Student: Which surface of 7,8-dihydroneopterin aldolase does this 69-residue minibinder cover?

Target sequence: MSDQIIINSFRVMASVGVLDEERTRLQPLVIDATVDVDGEKSGASDNLEDTLNYAALVEAIDAIVQERHHDLLEALADEIARASLNLDARVSRAEVVVTKVRPPIGFDVDSVAVRRSLSR

Starting binder: MSAADEAASKEHRRVFREIWKNTVGDDPNAYTDEEVLEILEEELEDYPGVNREYMRLDFLDMHELFRDR

Folding the sequences together gives this model.
Amino acid sequence: MSDQIIINSFRVMASVGVLDEERTRLQPLVIDATVDVDGEKSGASDNLEDTLNYAALVEAIDAIVQERHHDLLEALADEIARASLNLDARVSRAEVVVTKVRPPIGFDVDSVAVRRSLSR
Amino acid sequence: MSAADEAASKEHRRVFREIWKNTVGDDPNAYTDEEVLEILEEELEDYPGVNREYMRLDFLDMHELFRDR
Repeated sequence: MSDQIIINSFRVMASVGVLDEERTRLQPLVIDATVDVDGEKSGASDNLEDTLNYAALVEAIDAIVQERHHDLLEALADEIARASLNLDARVSRAEVVVTKVRPPIGFDVDSVAVRRSLSR
Repeated sequence: MSAADEAASKEHRRVFREIWKNTVGDDPNAYTDEEVLEILEEELEDYPGVNREYMRLDFLDMHELFRDR
């Protein structure tokens, strides 16, 4: 049996991208993460130790975002996905979407995103 | 990015986070853009080395990001 723990729309200001303005300014990102937790029994046991600590997941994502500049959204998403898999041995899969909500391109596009999915 | 640029970027992120967390971050919807900028200008008096214009623009973007939910 596998449960999903979902982080919806974690909003951060990040240093990301290769354009000059992206290297000097922060930009808004929205980060979505879904982790599959194999053998999760917390729903039946009501024990904290039987569940994934989603606060720790959000804290890990935030730390990755704030630690350094990332040139590519793909690199940021990969780093987050790997950290999500490593957060708890019970995590079997992580899917991360990193969205630039104001992409600095010369076209009328609402957003640009990268989705990264990793499994054990 | 040059080493000096990377150091400035790191300091910008640090100061941005510190000020936001300690001021507007608890309830962004309680403030107008004008109030956010007034708070920021007062706080920036303690951080003369940061680029004030970039900080102002980033704060407005952050405020919009949280307020427009």

Tutor: Its third helix lies along the target's stretch from Arg11 to Pro28, touching Met13, Arg25 and Leu26, with Arg102 alongside. Its first helix shares Met13 and Leu26 and reaches the target's Asp62, Gln66 and Arg68. All structures and effects here are computed, not measured, and come from comparing predicted interfaces. The best design so far serves as the reference.

Student: The binder's Arg13 lies against target Leu26 and Arg68 and hydrogen-bonds to the Gln66 backbone. What does p.Arg13Asp do?

Tutor: It is predicted to impair binding. Aspartate only grazes Leu26 and Gln66, and the hydrogen bond goes. Its short reach and negative charge may together be a poor fit.

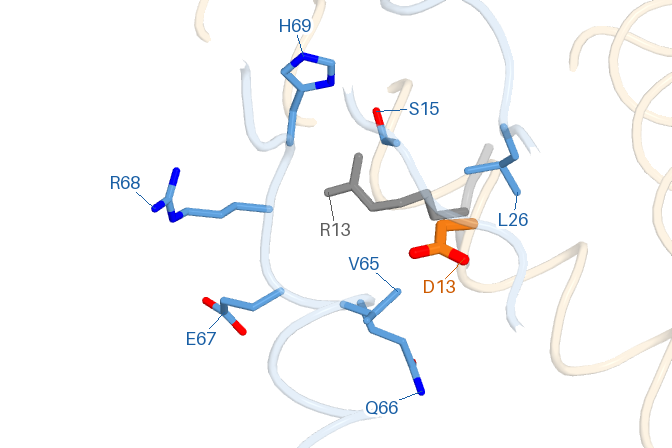
Binder p.Arg13Asp near target Leu26, Gln66 and Arg68, with the old side chain gray, the new one orange and target residues blue. Here and below, any dashes link polar atoms that lie close in one sampled model; only those that persist from model to model count as bonds in the text.

Student: Asp58 contacts target Arg25 and Leu26, through a salt bridge and a backbone hydrogen bond respectively. What about p.Asp58Trp?

Tutor: Predicted affinity falls steeply, and the model cannot place the binder reliably. A bulky indole presumably cannot replace a small carboxylate making such specific bonds.

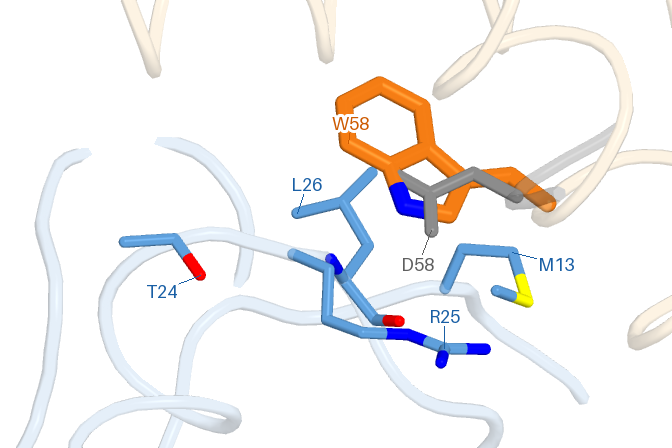
Binder p.Asp58Trp beside target Arg25 and Leu26.

Student: Take p.Phe16Gln/p.Arg17Pro/p.Leu57Glu. On the target, Phe16 covers Met13 and Leu26, Arg17 pairs with Asp62 and touches Gln66, and Leu57 rests on Arg25.

Tutor: Predicted binding is much weaker, with no trustworthy placement. Losing the ring or putting proline in a helix could each hurt, but this mutant cannot separate the causes.

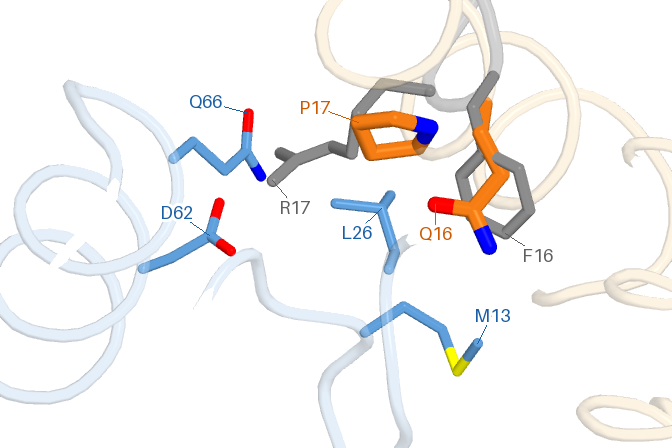
Binder p.Phe16Gln/p.Arg17Pro with target Met13, Leu26, Asp62 and Gln66.

Student: And p.Leu57Glu alone, at that contact with target Arg25?

Tutor: The predicted effect is negative. Glutamate forms a salt bridge with Arg25, but binder Asp61 loses touch with target Met13. Arg25 already has acidic partners, so leucine's nonpolar contact may be worth more than another charge.

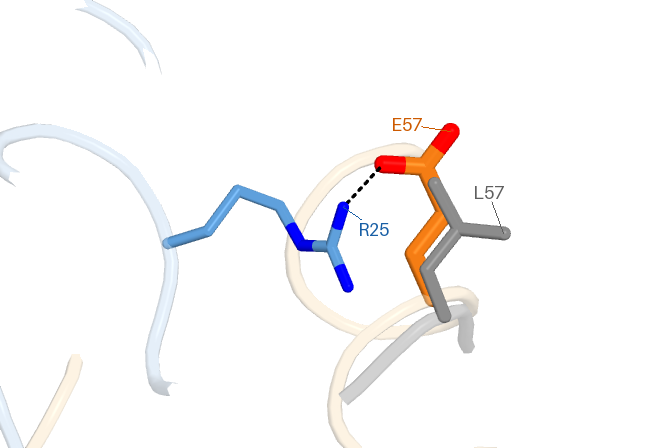
Binder p.Leu57Glu beside target Arg25.

Student: What of p.Arg13Val/p.Met62Ile/p.Leu65Glu? Besides Arg13's contacts, Met62 touches target Met13, and Leu65 touches target Arg11 and Pro28.

Tutor: Predicted binding is about unchanged. Val13 makes little contact, Ile62 keeps Met13, and Glu65 trades Arg11 for a salt bridge with target Arg102. Gains and losses may cancel, so the reference stays.

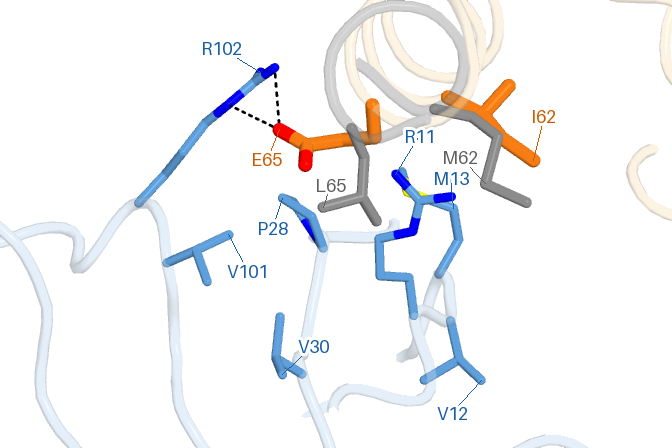
Binder p.Met62Ile/p.Leu65Glu with target Arg11, Met13, Pro28 and Arg102.

Student: Asp61 touches target Met13 and bridges Arg25 and Arg102, Glu64 brushes Arg102, and Leu65 meets Arg11 and Pro28. How does p.Asp61Glu/p.Glu64Asn/p.Leu65Gln fare?

Tutor: It is inferior by the score. Glu61 keeps the bridge to Arg102 but not Arg25, Asn64 stays peripheral, and Gln65 swaps Arg11 for Arg102. The lost bridge is a plausible cause, though not an isolated one.

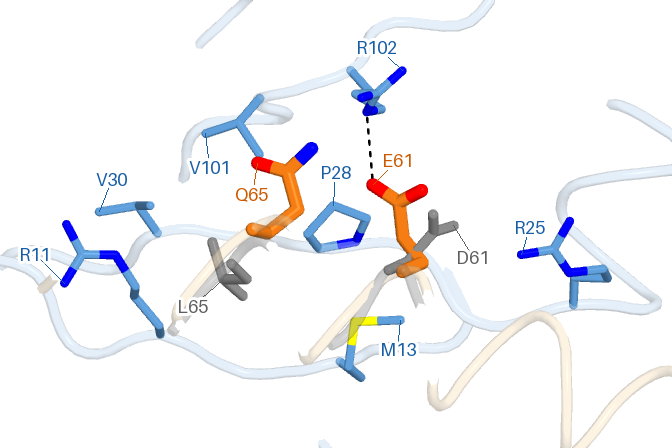
Binder p.Asp61Glu/p.Leu65Gln with target Arg11, Arg25, Pro28 and Arg102.

Student: What about p.Leu65Ile, again where leucine meets target Arg11 and Pro28?

Tutor: Predicted affinity holds roughly level. Isoleucine keeps Pro28, and its backbone hydrogen-bonds to Arg11. An equally sized nonpolar side chain seems to do an equivalent job.

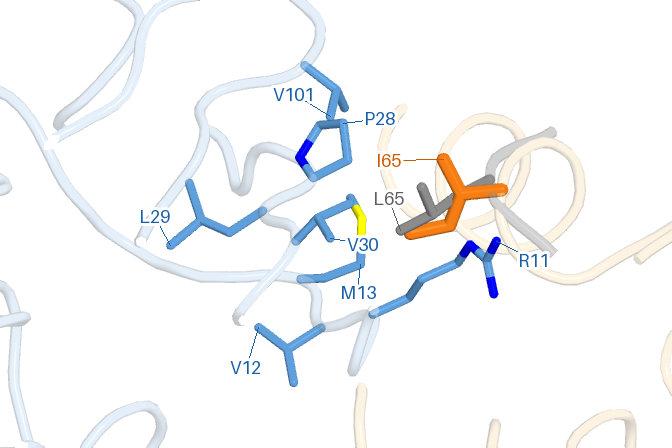
Binder p.Leu65Ile near target Arg11 and Pro28.

Student: And p.Asp61Ser, at the aspartate between target Arg25 and Arg102?

Tutor: Predicted binding is weaker. Serine makes neither salt bridge and only skims target Met13, which suggests that these arginines favor a negative charge between them.

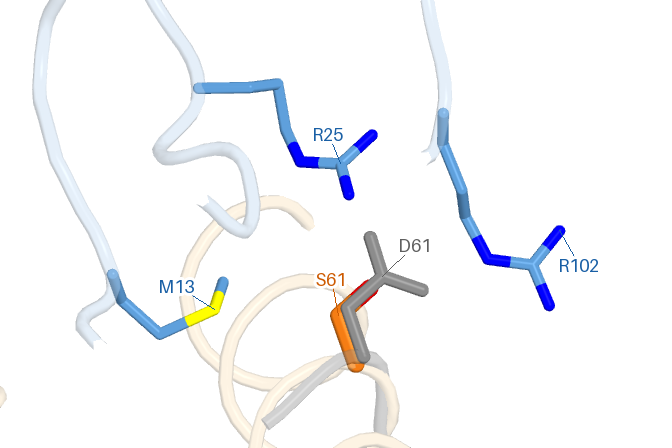
Binder p.Asp61Ser with target Met13, Arg25 and Arg102.

Student: Consider p.Glu45Ala/p.Tyr54Leu/p.Leu65Phe. Glu45 has no lasting target contact, Tyr54 lies on target Thr24 and Arg25, and Leu65 on Arg11 and Pro28.

Tutor: This is predicted to improve binding and becomes the reference. Ala45 remains off the interface and Leu54 makes only light contact, while Phe65 extends to target Leu29, Val30 and Val101. Binder Leu57 also gains a backbone hydrogen bond to Arg25. The ring's wider nonpolar coverage is an attractive explanation, but this mutant alone cannot assign credit.

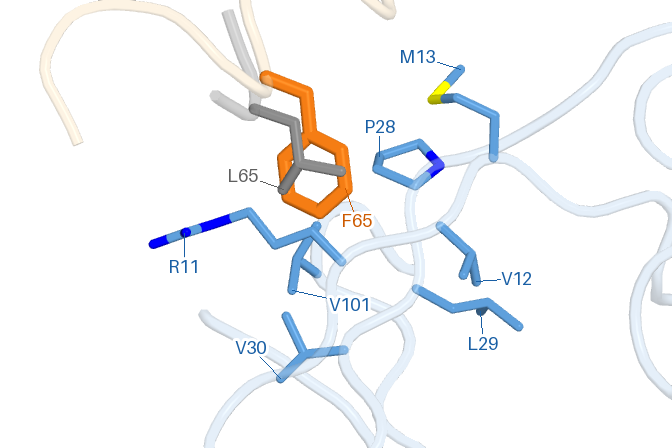
Binder p.Leu65Phe with target Arg11, Pro28, Leu29, Val30 and Val101.

Student: Phe16 sits on target Met13 and Leu26. What follows from p.Phe16Tyr?

Tutor: Predicted affinity rises, and Tyr16 is carried forward. It retains both contacts and hydrogen-bonds to the Met13 backbone, so the hydroxyl probably adds a polar link without sacrificing ring packing.

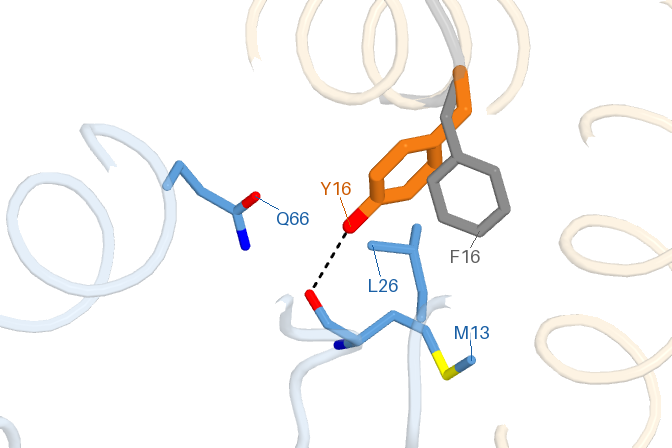
Binder p.Phe16Tyr with target Met13 and Leu26.

Student: Arg69 lies against target Arg11, positive charge beside positive charge. What does p.Arg69Ile do?

Tutor: The predicted effect is neutral. Isoleucine makes no persistent contact, so any relief from repulsion may be offset by lost packing.

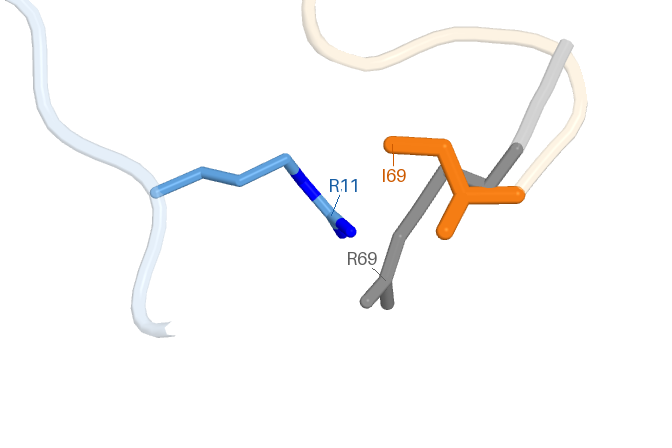
Binder p.Arg69Ile near target Arg11.

Student: Now p.Glu6Asp/p.Arg13Ser/p.Phe66Arg. Glu6 touches target Arg68 and bonds to the His69 backbone, Arg13 spans Leu26, Gln66 and Arg68, and Phe66 rests on Arg11.

Tutor: It is predicted to impair binding severely, and no dependable complex emerges. Arg66 could repel target Arg11 and Ser13 lacks reach, but either explanation is conjecture.

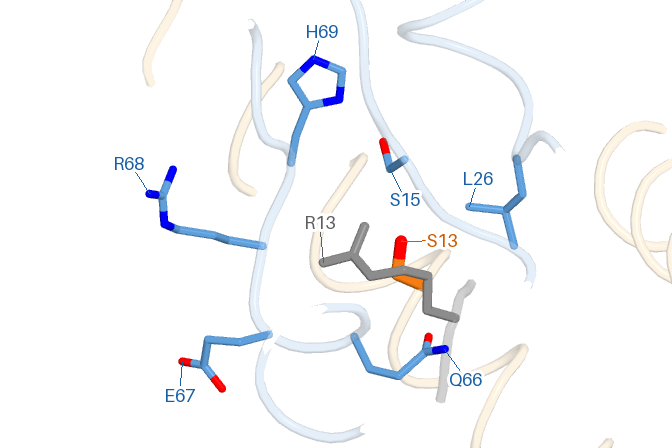
Binder p.Arg13Ser near target Leu26, Gln66 and Arg68.

Student: In the current reference, Phe65 contacts target Arg11, Met13, Pro28 and Val30. What about p.Phe65Leu?

Tutor: Predicted affinity falls sharply. Leucine touches Arg11, Val12 and Pro28 but misses Met13 and Val30, and binder Asp58 loses its bond to the target's Leu26 backbone. This reversal isolates Phe65 as important here, probably because the ring covers the patch and steadies the helix.

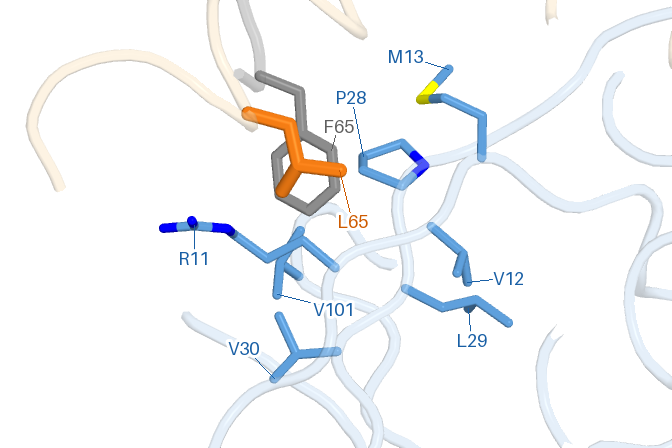
Binder p.Phe65Leu with target Arg11, Met13, Pro28 and Val30.

Student: And p.Glu6Asn, where glutamate meets target Arg68 and His69?

Tutor: Predicted binding scarcely moves. Asparagine touches target Thr24 instead, suggesting that the original contacts are replaceable.

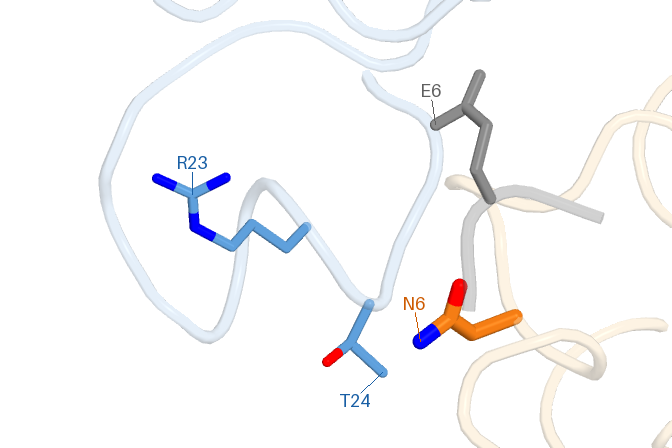
Binder p.Glu6Asn near target Arg23 and Thr24, with the old binder overlaid on the new pose.

Student: Leu57 leans on target Arg25 and hydrogen-bonds to it through its own backbone. How does p.Leu57His compare?

Tutor: The predicted effect is negative. Histidine still touches Arg25, but the hydrogen bond disappears. As with glutamate, a polar side chain seems less suited than leucine to lying along the arginine.

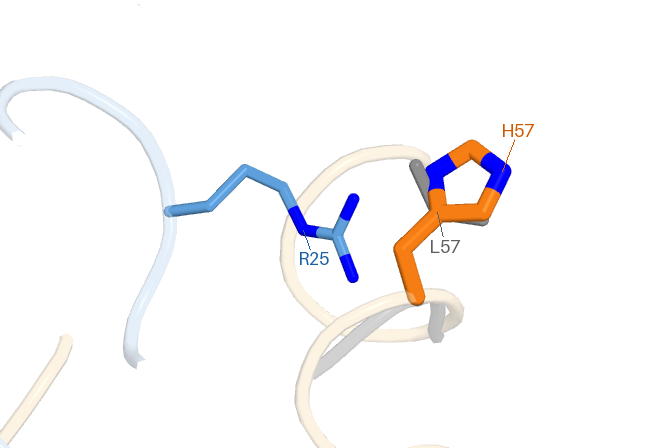
Binder p.Leu57His beside target Arg25.

Student: What happens with p.Phe65Glu, replacing the ring on target Arg11, Met13, Pro28 and Val30?

Tutor: It is far inferior by the score. Glutamate touches Pro28 and Val101 and pairs with target Arg102, but leaves the other ring contacts, and binder Asp58 again loses its backbone bond. Glu65 was tolerated earlier in a combination replacing leucine, but a salt bridge apparently cannot match phenylalanine's packing.

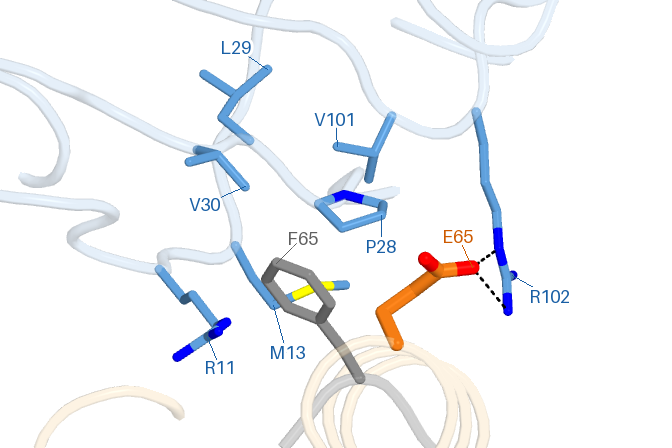
Binder p.Phe65Glu with target Pro28, Val30, Val101 and Arg102.

Student: Take p.Met1Val/p.Arg17Leu/p.Phe66His. On the target, Met1 touches His69, Arg17 engages Asp62 and Gln66, and Phe66 touches Arg11.

Tutor: Predicted binding is much weaker. Val1 just brushes target Arg23, Leu17 keeps only Gln66, and His66 stays on Arg11. Binder Lys21 takes over the bridge to Asp62, so the contacts do not readily explain so large a drop.

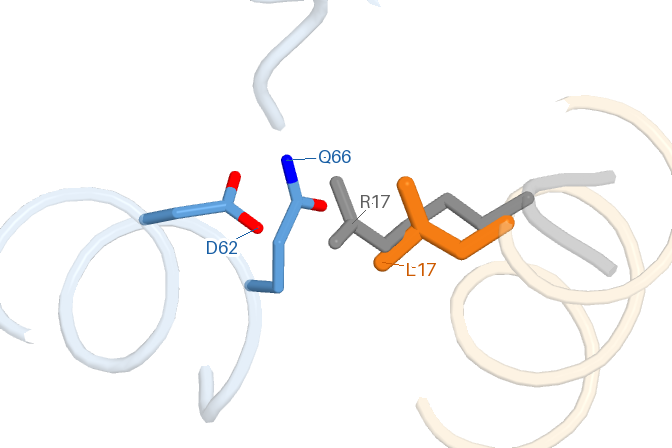
Binder p.Arg17Leu with target Asp62 and Gln66.

Student: Met62 lies against target Met13. What does p.Met62Ala do?

Tutor: The predicted effect is positive, making this the reference. Alanine still touches Met13, while binder Leu54 and Asp58 gain packing against target Arg25, and Phe66 against Val12. The smaller side chain may let the helix settle closer.

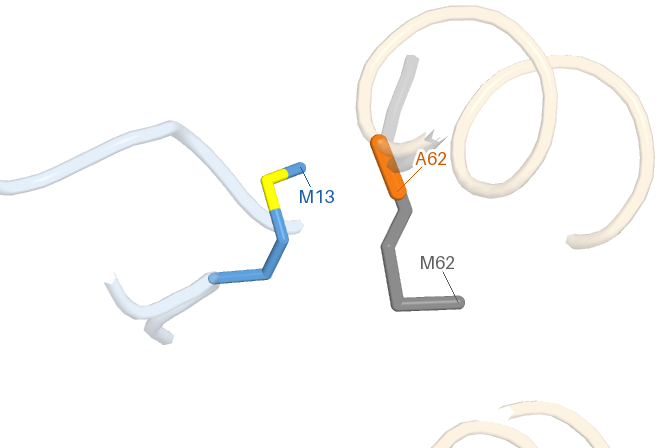
Binder p.Met62Ala beside target Met13.

Student: And p.Met1Asp/p.Ser9Gln/p.Arg17His? Met1 now touches target Arg23, Ser9 grazes Ser15 and Arg23, and Arg17 engages Asp62 and Gln66.

Tutor: Predicted affinity is essentially unchanged, so the reference stands. Asp1 leaves the interface, Gln9 picks up Arg23, and His17 keeps Gln66 without the salt bridge. Other first-helix contacts also lapse, hinting that this side is fairly forgiving.

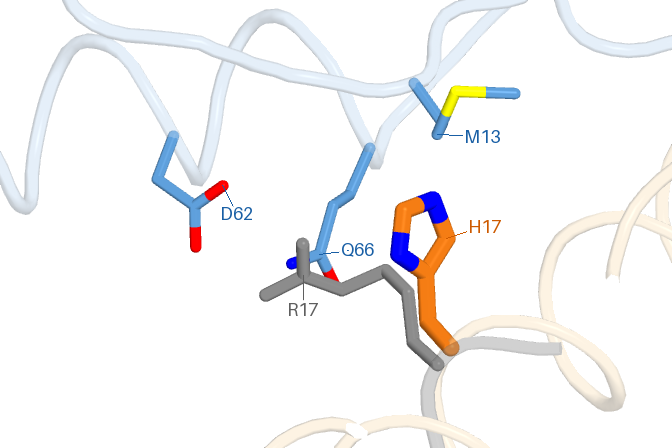
Binder p.Arg17His with target Asp62 and Gln66.

Student: Which design is best overall?

Tutor: The one carrying p.Phe16Tyr/p.Glu45Ala/p.Tyr54Leu/p.Met62Ala/p.Leu65Phe. Its predicted binding is far stronger than the starting design's, and its interface is modelled with confidence.

Final binder: MSAADEAASKEHRRVYREIWKNTVGDDPNAYTDEEVLEILEEELADYPGVNRELMRLDFLDAHEFFRDR

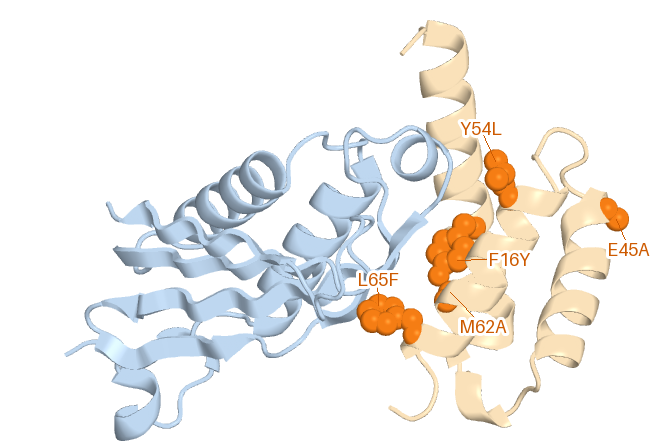
The final complex, with the target pale blue, the binder pale orange and side chains that differ from the start as orange spheres.

Student: What does this target want from a binder?

Tutor: The predictions favor phenylalanine at binder position 65, spread over target Pro28, Val30 and Val101, with a small alanine at 62 against target Met13. They favor aspartate at 58 for target Arg25 and the Leu26 backbone, aspartate at 61 between Arg25 and Arg102, and leucine at 57 along Arg25.

On the first helix they favor tyrosine at 16 over target Met13 and Leu26, although its hydrogen bond is not evident in the final model, and arginine over aspartate at 13. Binder positions 6 and 69 look tolerant. Phe66 is prudent to keep, though its replacements only come in combinations.

They argue against a bulky side chain at 58, losing the charge at 61, polar residues at 57, and giving up the ring at 65, even for a new salt bridge.